Designing a minibinder against the UPF0125 protein CMD83_18790

The most distinctive residue of this site was an arginine in a loop of the target, which hydrogen-bonded to the binder's backbone where the binder's first helix ended. The target was the UPF0125 protein CMD83_18790 from a Gammaproteobacteria bacterium, and the binder was a helical protein of 72 residues. Every structure and binding outcome described here was computed, and none was measured.

Target sequence: MRSANGRTSSMAAEGSVLPVEVAFGLPDAQVVIELSVPEGTTLGEALERADLQRFFPDIDFGSLPKGIFGEVRPADTVLAAHDRVEVYRPVERDPKRARRERVAAEREAARRG

Starting binder: MSEEEKRIRIRRQIRRILFDIYVKLPGEGVRFYQELAKKVEIEKLEERFKDLSDEEVEEEIKKIIKKVLEEQ

This is the structural model for those sequences.
Amino acid sequence: MRSANGRTSSMAAEGSVLPVEVAFGLPDAQVVIELSVPEGTTLGEALERADLQRFFPDIDFGSLPKGIFGEVRPADTVLAAHDRVEVYRPVERDPKRARRERVAAEREAARRG
Amino acid sequence: MSEEEKRIRIRRQIRRILFDIYVKLPGEGVRFYQELAKKVEIEKLEERFKDLSDEEVEEEIKKIIKKVLEEQ
């Protein structure tokens, strides 16, 4: 009665693709990667194809939360057409220092400008 | 095209704009992005925006987001 198993569903098919995006960003550097992926492609598979590491070599993307449109989702989430996979940036290690540096830069620019 | 398809398209456009704004806010985490999305009340905007062009939607949502951020 049942003979299917899920290992074969990830085969690529050239004529059956969905447009999806993968997005990651920092305040001064954002990358959006547009992909055409086979139906049944998961969030994790799309992230592997995007290869965000090449743009941000110092970031461990494996440790960051990932989701779709603001909802954190597991790697095996199946994507729909026009989904955008989002990787959420790391929390600043010293947020007070980062905030102080931003405020200082704004004051310096105002004094010069 | 169905009413549902129009709403999904607009919702995705709004959420892309929200994410792009969130990215530019230094020091903010994903919880801030999620709270911003709730304050914007995206589902209510879908009906308001159904007859707007993509450019008009972008302009209107940016005004709403600016107002929400000023209330911070």

That arginine was target Arg89. In the starting model, binder Phe19 lay against target Ala23, Glu86 and Tyr88, while binder Arg12 and Arg15 rested on target Phe69. Binder Arg16 and Asp20 formed salt bridges with target Glu21 and Arg84, respectively. From the binder's second helix, Tyr33 and Gln34 reached target Gly70. Each candidate was made from the template, meaning the best design so far.

The first candidate carried P26A and Q34Y and was predicted to bind more weakly than the template. In the loop after the binder's first helix, Ala26 settled against target Pro27, which the proline had only grazed. Binder Tyr34 lay against target Glu71 but lost the glutamine's hydrogen bond to the target Gly70 backbone. That loss may have outweighed the new packing, although neither mutation was tried alone.

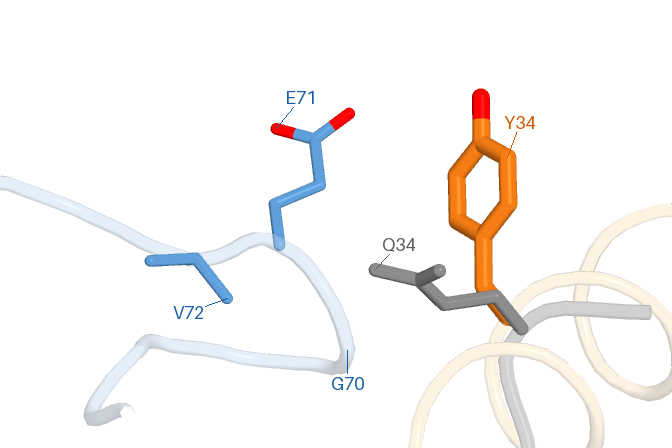
Q34Y beside target Gly70, Glu71 and Val72, with the old side chain in gray, the new one in orange and target residues in blue. Here and below, any dashes link polar atoms that lie close in one sampled model; the discussion ignores those that don't recur across predictions.

With the template as the baseline, L25M and Q34L lowered predicted affinity. Binder Met25 kept the hydrogen bond to target Arg89, as expected of a bond made by the backbone. Binder Leu34 touched target Gly70, but a leucine side chain cannot hydrogen-bond, which made this the likelier source of the loss.

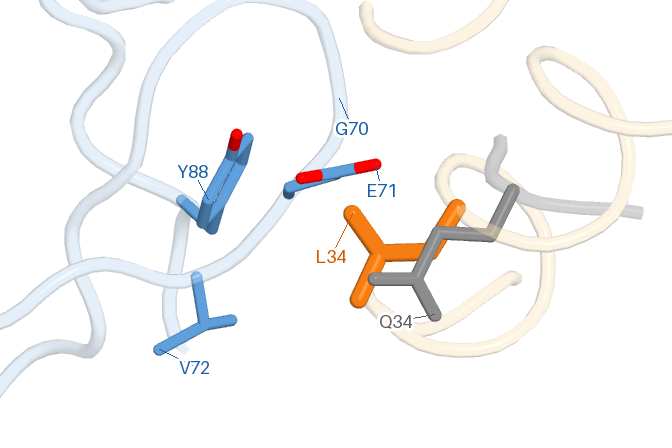
Q34L with target Gly70, Glu71, Val72 and Tyr88.

R16W, P26Q and Y33N were evaluated together, and the prediction was strongly unfavorable. The binder could no longer be placed reliably, so its new contacts were unknown. Tryptophan could not replace the salt bridge from binder Arg16 to target Glu21, and asparagine was probably too small to cover target Gly70, Glu86 and Tyr88 as binder Tyr33 had.

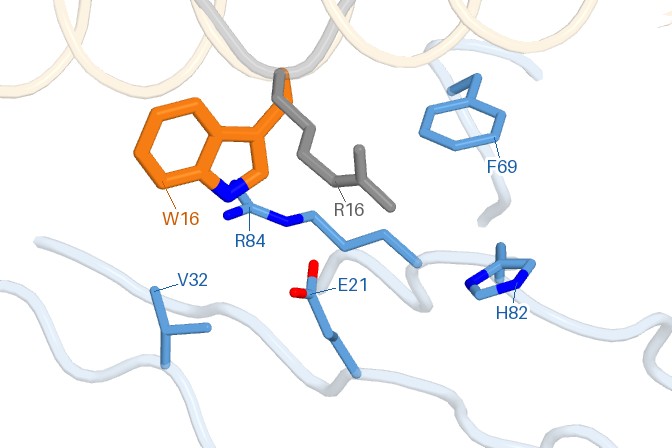
R16W, laid onto the template's pose, near target Glu21, Phe69, His82 and Arg84.

Compared with the template, the candidate with R12L, R15L and Y22E was predicted to be a far weaker binder. Its position on the target was uncertain. Both first-helix arginines had combined packing on target Phe69 with hydrogen bonds to the target backbone, and binder Arg12 had also paired with target Asp83. Leucine could offer only packing. Y22E also removed the ring that had lain against target Arg89.

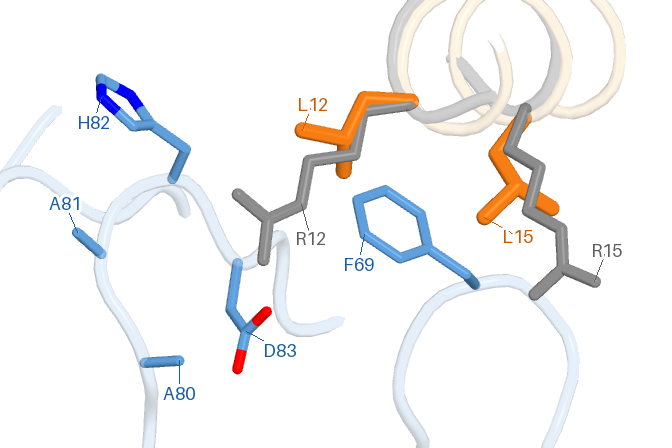
R12L and R15L, superimposed on the template's pose, near target Phe69, Ala81, His82 and Asp83.

R16G with E28Q kept predicted affinity near baseline, and the template was retained. Binder Gly16 gave up the bonds to target Glu21 and His82 and hardly reached target Arg84, while binder Gln28 kept its backbone bond to target Arg89. Removing a positive charge beside target Arg84 may have offset the lost bonds, but the binder also shifted, which blurred the comparison.

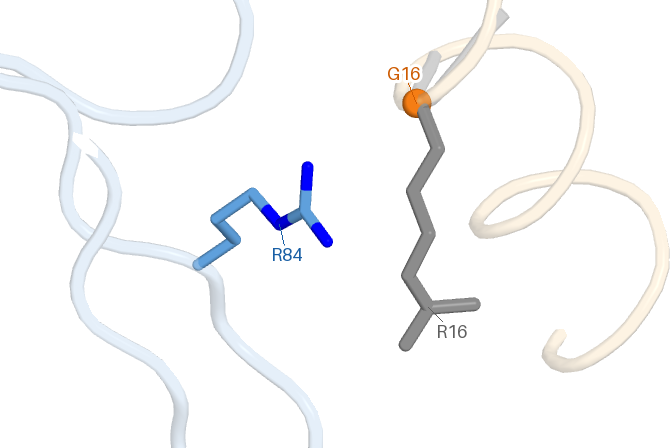
R16G beside target Arg84, with the old binder laid onto the new pose.

For R16K with E28K, the predicted effect on binding was strongly favorable, and this candidate became the template. Binder Lys16 kept the salt bridge to target Glu21 and the packing on target Arg84, while the close approach of like charges and the bond to target His82 disappeared. Lysine may have fitted between these opposite charges more comfortably than arginine. Binder Lys28 made the same backbone bond to target Arg89 as before, although its reversed charge could also have contributed.

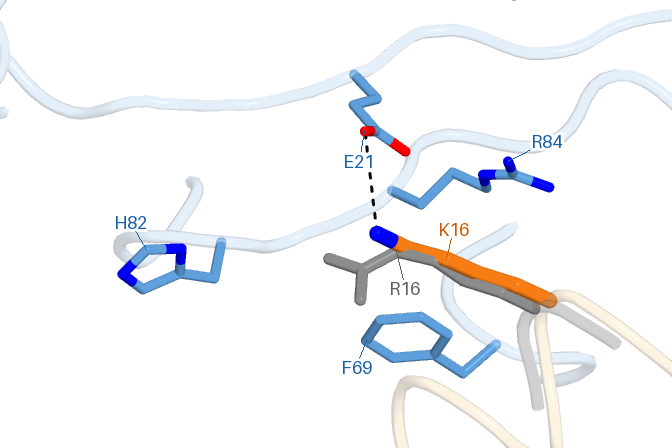
R16K among target Glu21, Phe69, His82 and Arg84.

Against this new template, the R12Q, R15A and L25F candidate was expected to bind far more weakly. Binder Gln12 left target Phe69 for the backbone of target His82, Ala15 offered the ring only a methyl group, and Phe25 kept its backbone bond to target Arg89. Elsewhere, new packing appeared, but binder Asp20 lost its salt bridge to target Arg84. Shortening the arginines may have unsettled the first helix's fit.

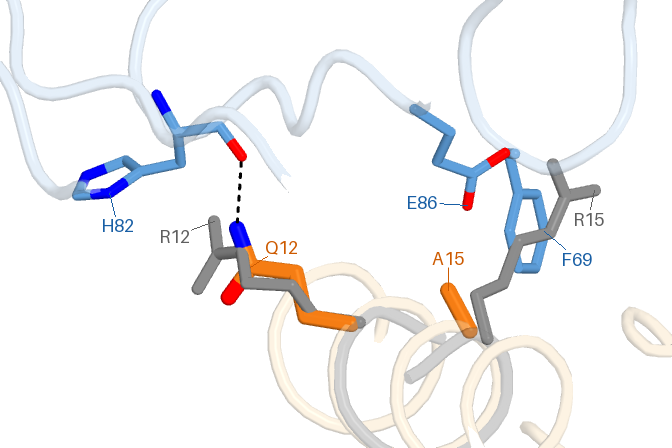
R12Q and R15A near target Phe69, His82 and Glu86, with the old binder overlaid on the new pose.

R31P, F32N and L52K raised predicted affinity and were carried forward. None of these binder loop positions had held a steady contact, and afterward only Asn32 brushed the target, at Val91. Among other changes, binder Arg15 gained a salt bridge to target Glu71, binder Lys16 reached target Phe69 and neared the charge of target Arg84, and binder Lys28 lost its bond to target Arg89. Because proline restricts the backbone, a reshaped loop was a plausible indirect cause.

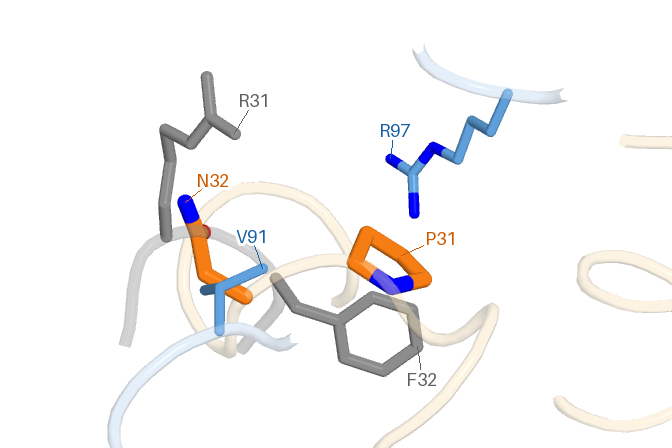
F32N and R31P with target Val91 and Arg97, the old binder laid onto the new pose.

When F19E and Q34H were evaluated, the prediction was strongly unfavorable. No dependable arrangement of the complex emerged. Binder Phe19 had covered target Ala23, Glu86 and Tyr88, so glutamate would have removed a broad nonpolar surface and placed one acid near another. Histidine may also have disrupted the bond from binder position 34 to target Gly70.

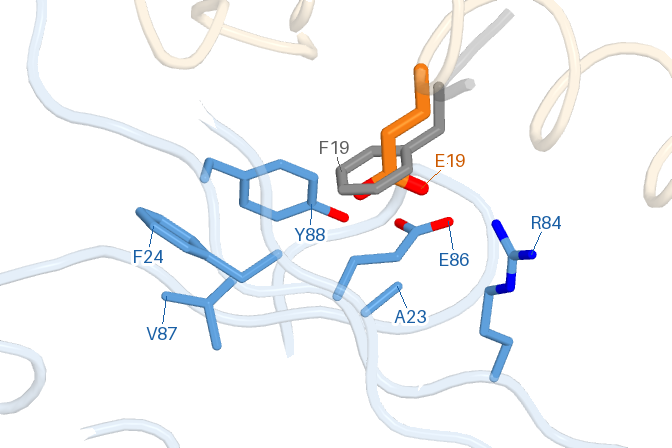
F19E, placed on the template's pose, near target Ala23, Arg84, Glu86 and Tyr88.

The V23L and Q34L candidate was modelled as a much weaker binder than the template. Near the end of the first helix, binder Leu23 added contact with target Phe24, but its backbone bond switched from target Arg89 to Gln30, and binder Pro26 also lost its bond to that arginine. Binder Leu34 traded the bond to target Gly70 for packing on target Val72 and Tyr88. Added nonpolar contact apparently did not repay the disturbed hydrogen bonds.

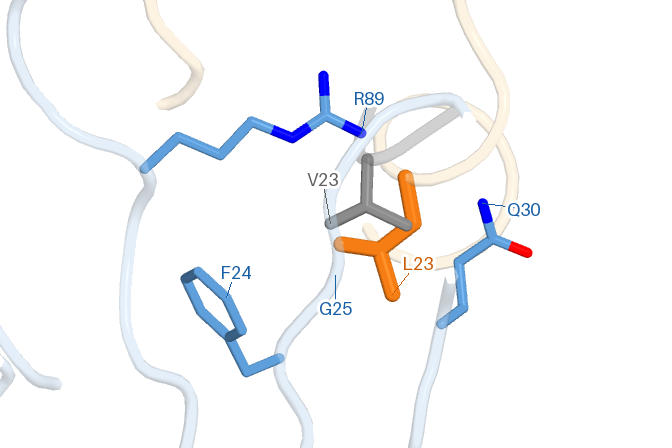
V23L among target Phe24, Gly25, Gln30 and Arg89.

Relative to the template, R12A, R15P and V30I sharply lowered computed affinity. Binder Ala12 scarcely reached target Phe69. Binder Pro15 still touched that ring but lost the hydrogen bond to its backbone and the salt bridge to target Glu71, and a proline may also have distorted the helix. Binder Ile30, like the valine before it, made only glancing contact.

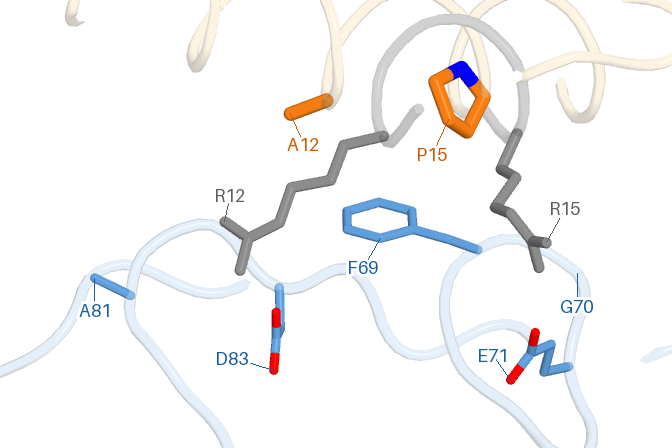
R15P and R12A near target Phe69, Glu71 and Asp83.

The computed verdict on F19K with G27N was strongly unfavorable. The complex was too uncertain for new contacts to be read. Binder Gly27 had only skimmed the target, so losing Phe19 seemed the likelier cause. Candidates with either charge at position 19 had now fared badly, suggesting a need for nonpolar bulk.

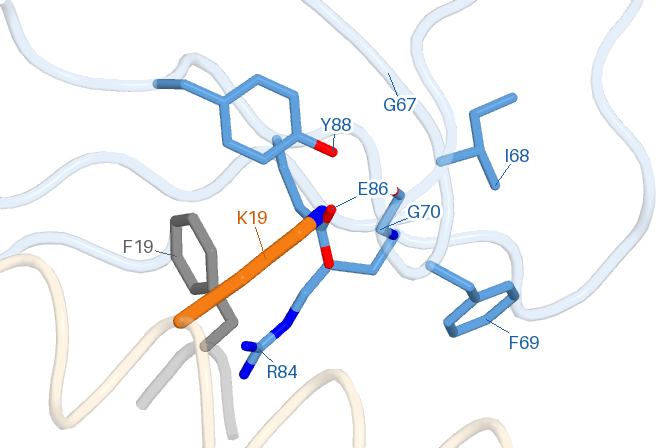
F19K, laid onto the template's pose, near target Phe69, Arg84, Glu86 and Tyr88.

Versus the template, the R12Y and V23L candidate was predicted to bind far less well. Binder Tyr12 stayed on target Phe69, but binder Leu23 again moved its backbone bond from target Arg89 to Gln30, and binder Pro26 again let go of that arginine. The links from binder Arg15 to target Glu71 and binder Gln34 to target Gly70 also broke. The repeated pattern suggested that leucine was too long for position 23.

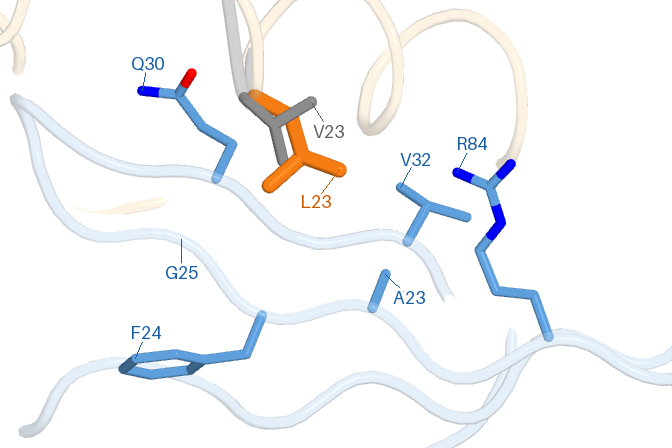
V23L near target Phe24, Gly25 and Gln30, with the old binder superimposed on the new pose.

Y33G and K39V took predicted affinity far below the template's. Both lay in the binder's second helix, where position 39 had no lasting target contact before or after. Binder Gly33 made a backbone bond with target Gly70, but the ring that had covered target Tyr88 was gone. The binder shifted, and its Tyr22, Pro26 and Gln34 lost contacts, which suggested that Tyr33 had helped set its orientation.

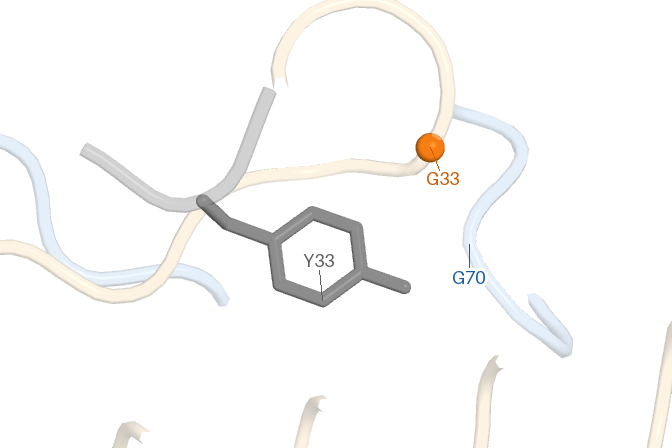
Y33G beside target Gly70, with the old binder laid onto the new pose.

G27E and Q34Y were assessed together, and the predicted effect was strongly unfavorable. Binder Glu27 lay against target Pro27 and Arg89, which the glycine had only grazed. Binder Tyr34 touched target Gly70 without hydrogen-bonding to it, so the missing glutamine was again the suspected cause.

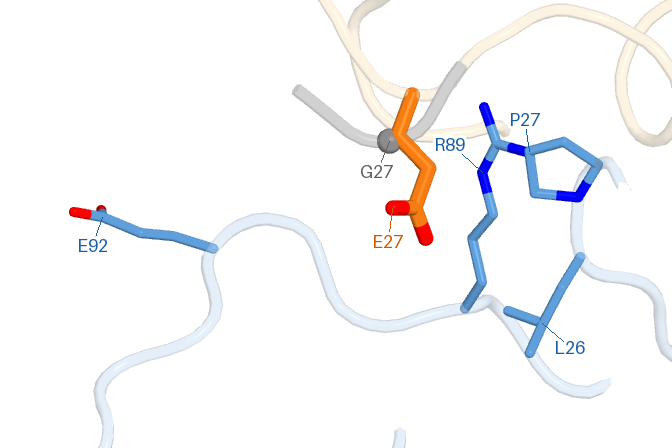
G27E with target Leu26, Pro27, Arg89 and Glu92.

Compared with the template, the L25V and Q34K candidate was predicted to be a far weaker binder. Binder Val25 kept its backbone bond to target Arg89, but binder Lys34 lost the hydrogen bond to target Gly70 and found no stable partner in its place. Binder Lys16 no longer sat close to the like charge of target Arg84. However, binder Lys24 and Pro26 lost contact with target Gln30 and Arg89, respectively, so a disturbed loop may have added to the cost.

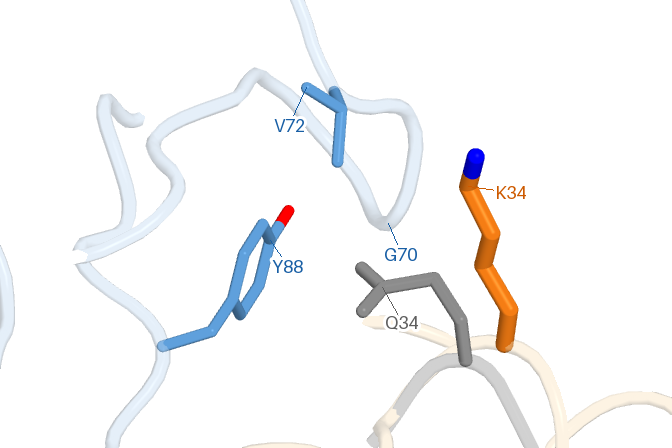
Q34K near target Gly70, Val72 and Tyr88.

With the template as the baseline, G27E and I61L raised predicted affinity, and both were kept. Binder Glu27 again packed against target Pro27 and Arg89, where a negative charge could suit the arginine, although no salt bridge was seen. Position 61, in the binder's fourth helix, made no lasting contact with the target with either side chain. Glu27 was therefore the more direct explanation, though an effect of Leu61 on the fold could not be excluded. The contrast with the earlier G27E candidate pointed to Q34Y as the likely cause of that loss.

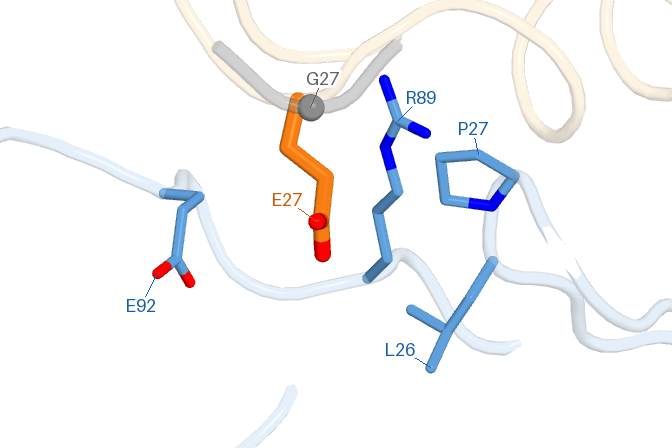
G27E beside target Leu26, Pro27, Arg89 and Glu92.

This candidate was the best design overall and was predicted to bind far better than the start, with a confidently modelled interface. It carried R16K, G27E, E28K, R31P, F32N, L52K and I61L.

Final binder: MSEEEKRIRIRRQIRKILFDIYVKLPEKGVPNYQELAKKVEIEKLEERFKDKSDEEVEEELKKIIKKVLEEQ

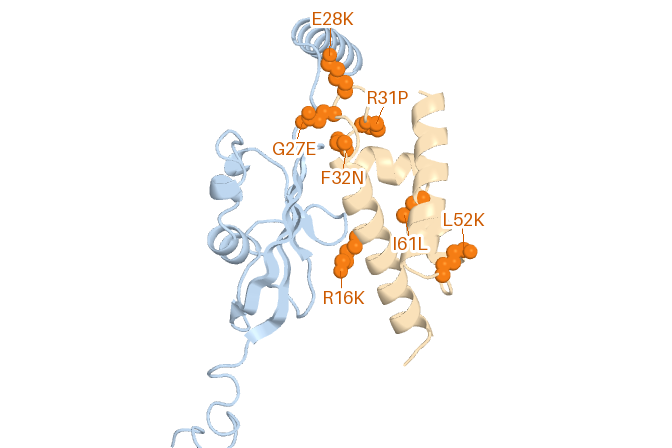
The final complex, with the target in pale blue, the binder in pale orange and side chains that differ from the start as orange spheres.

The predictions favored a binder with aromatic side chains at positions 19 and 33, packed around target Tyr88, and a compact valine at 23 that left the neighboring backbone bonded to target Arg89. They favored long arginines at 12 and 15 over target Phe69, lysine at 16, and a retained Asp20 opposite target Arg84. Glutamine at 34 supplied the hydrogen bond to target Gly70, and glutamate at 27 added packing on target Pro27 and Arg89. Because mutations came in groups, each preference remained an inference. The changes to avoid appeared to be a charge at 19, leucine at 23, a small residue at 33, loss of the arginine at 15, and any side chain at 34 that gave up its hydrogen bond.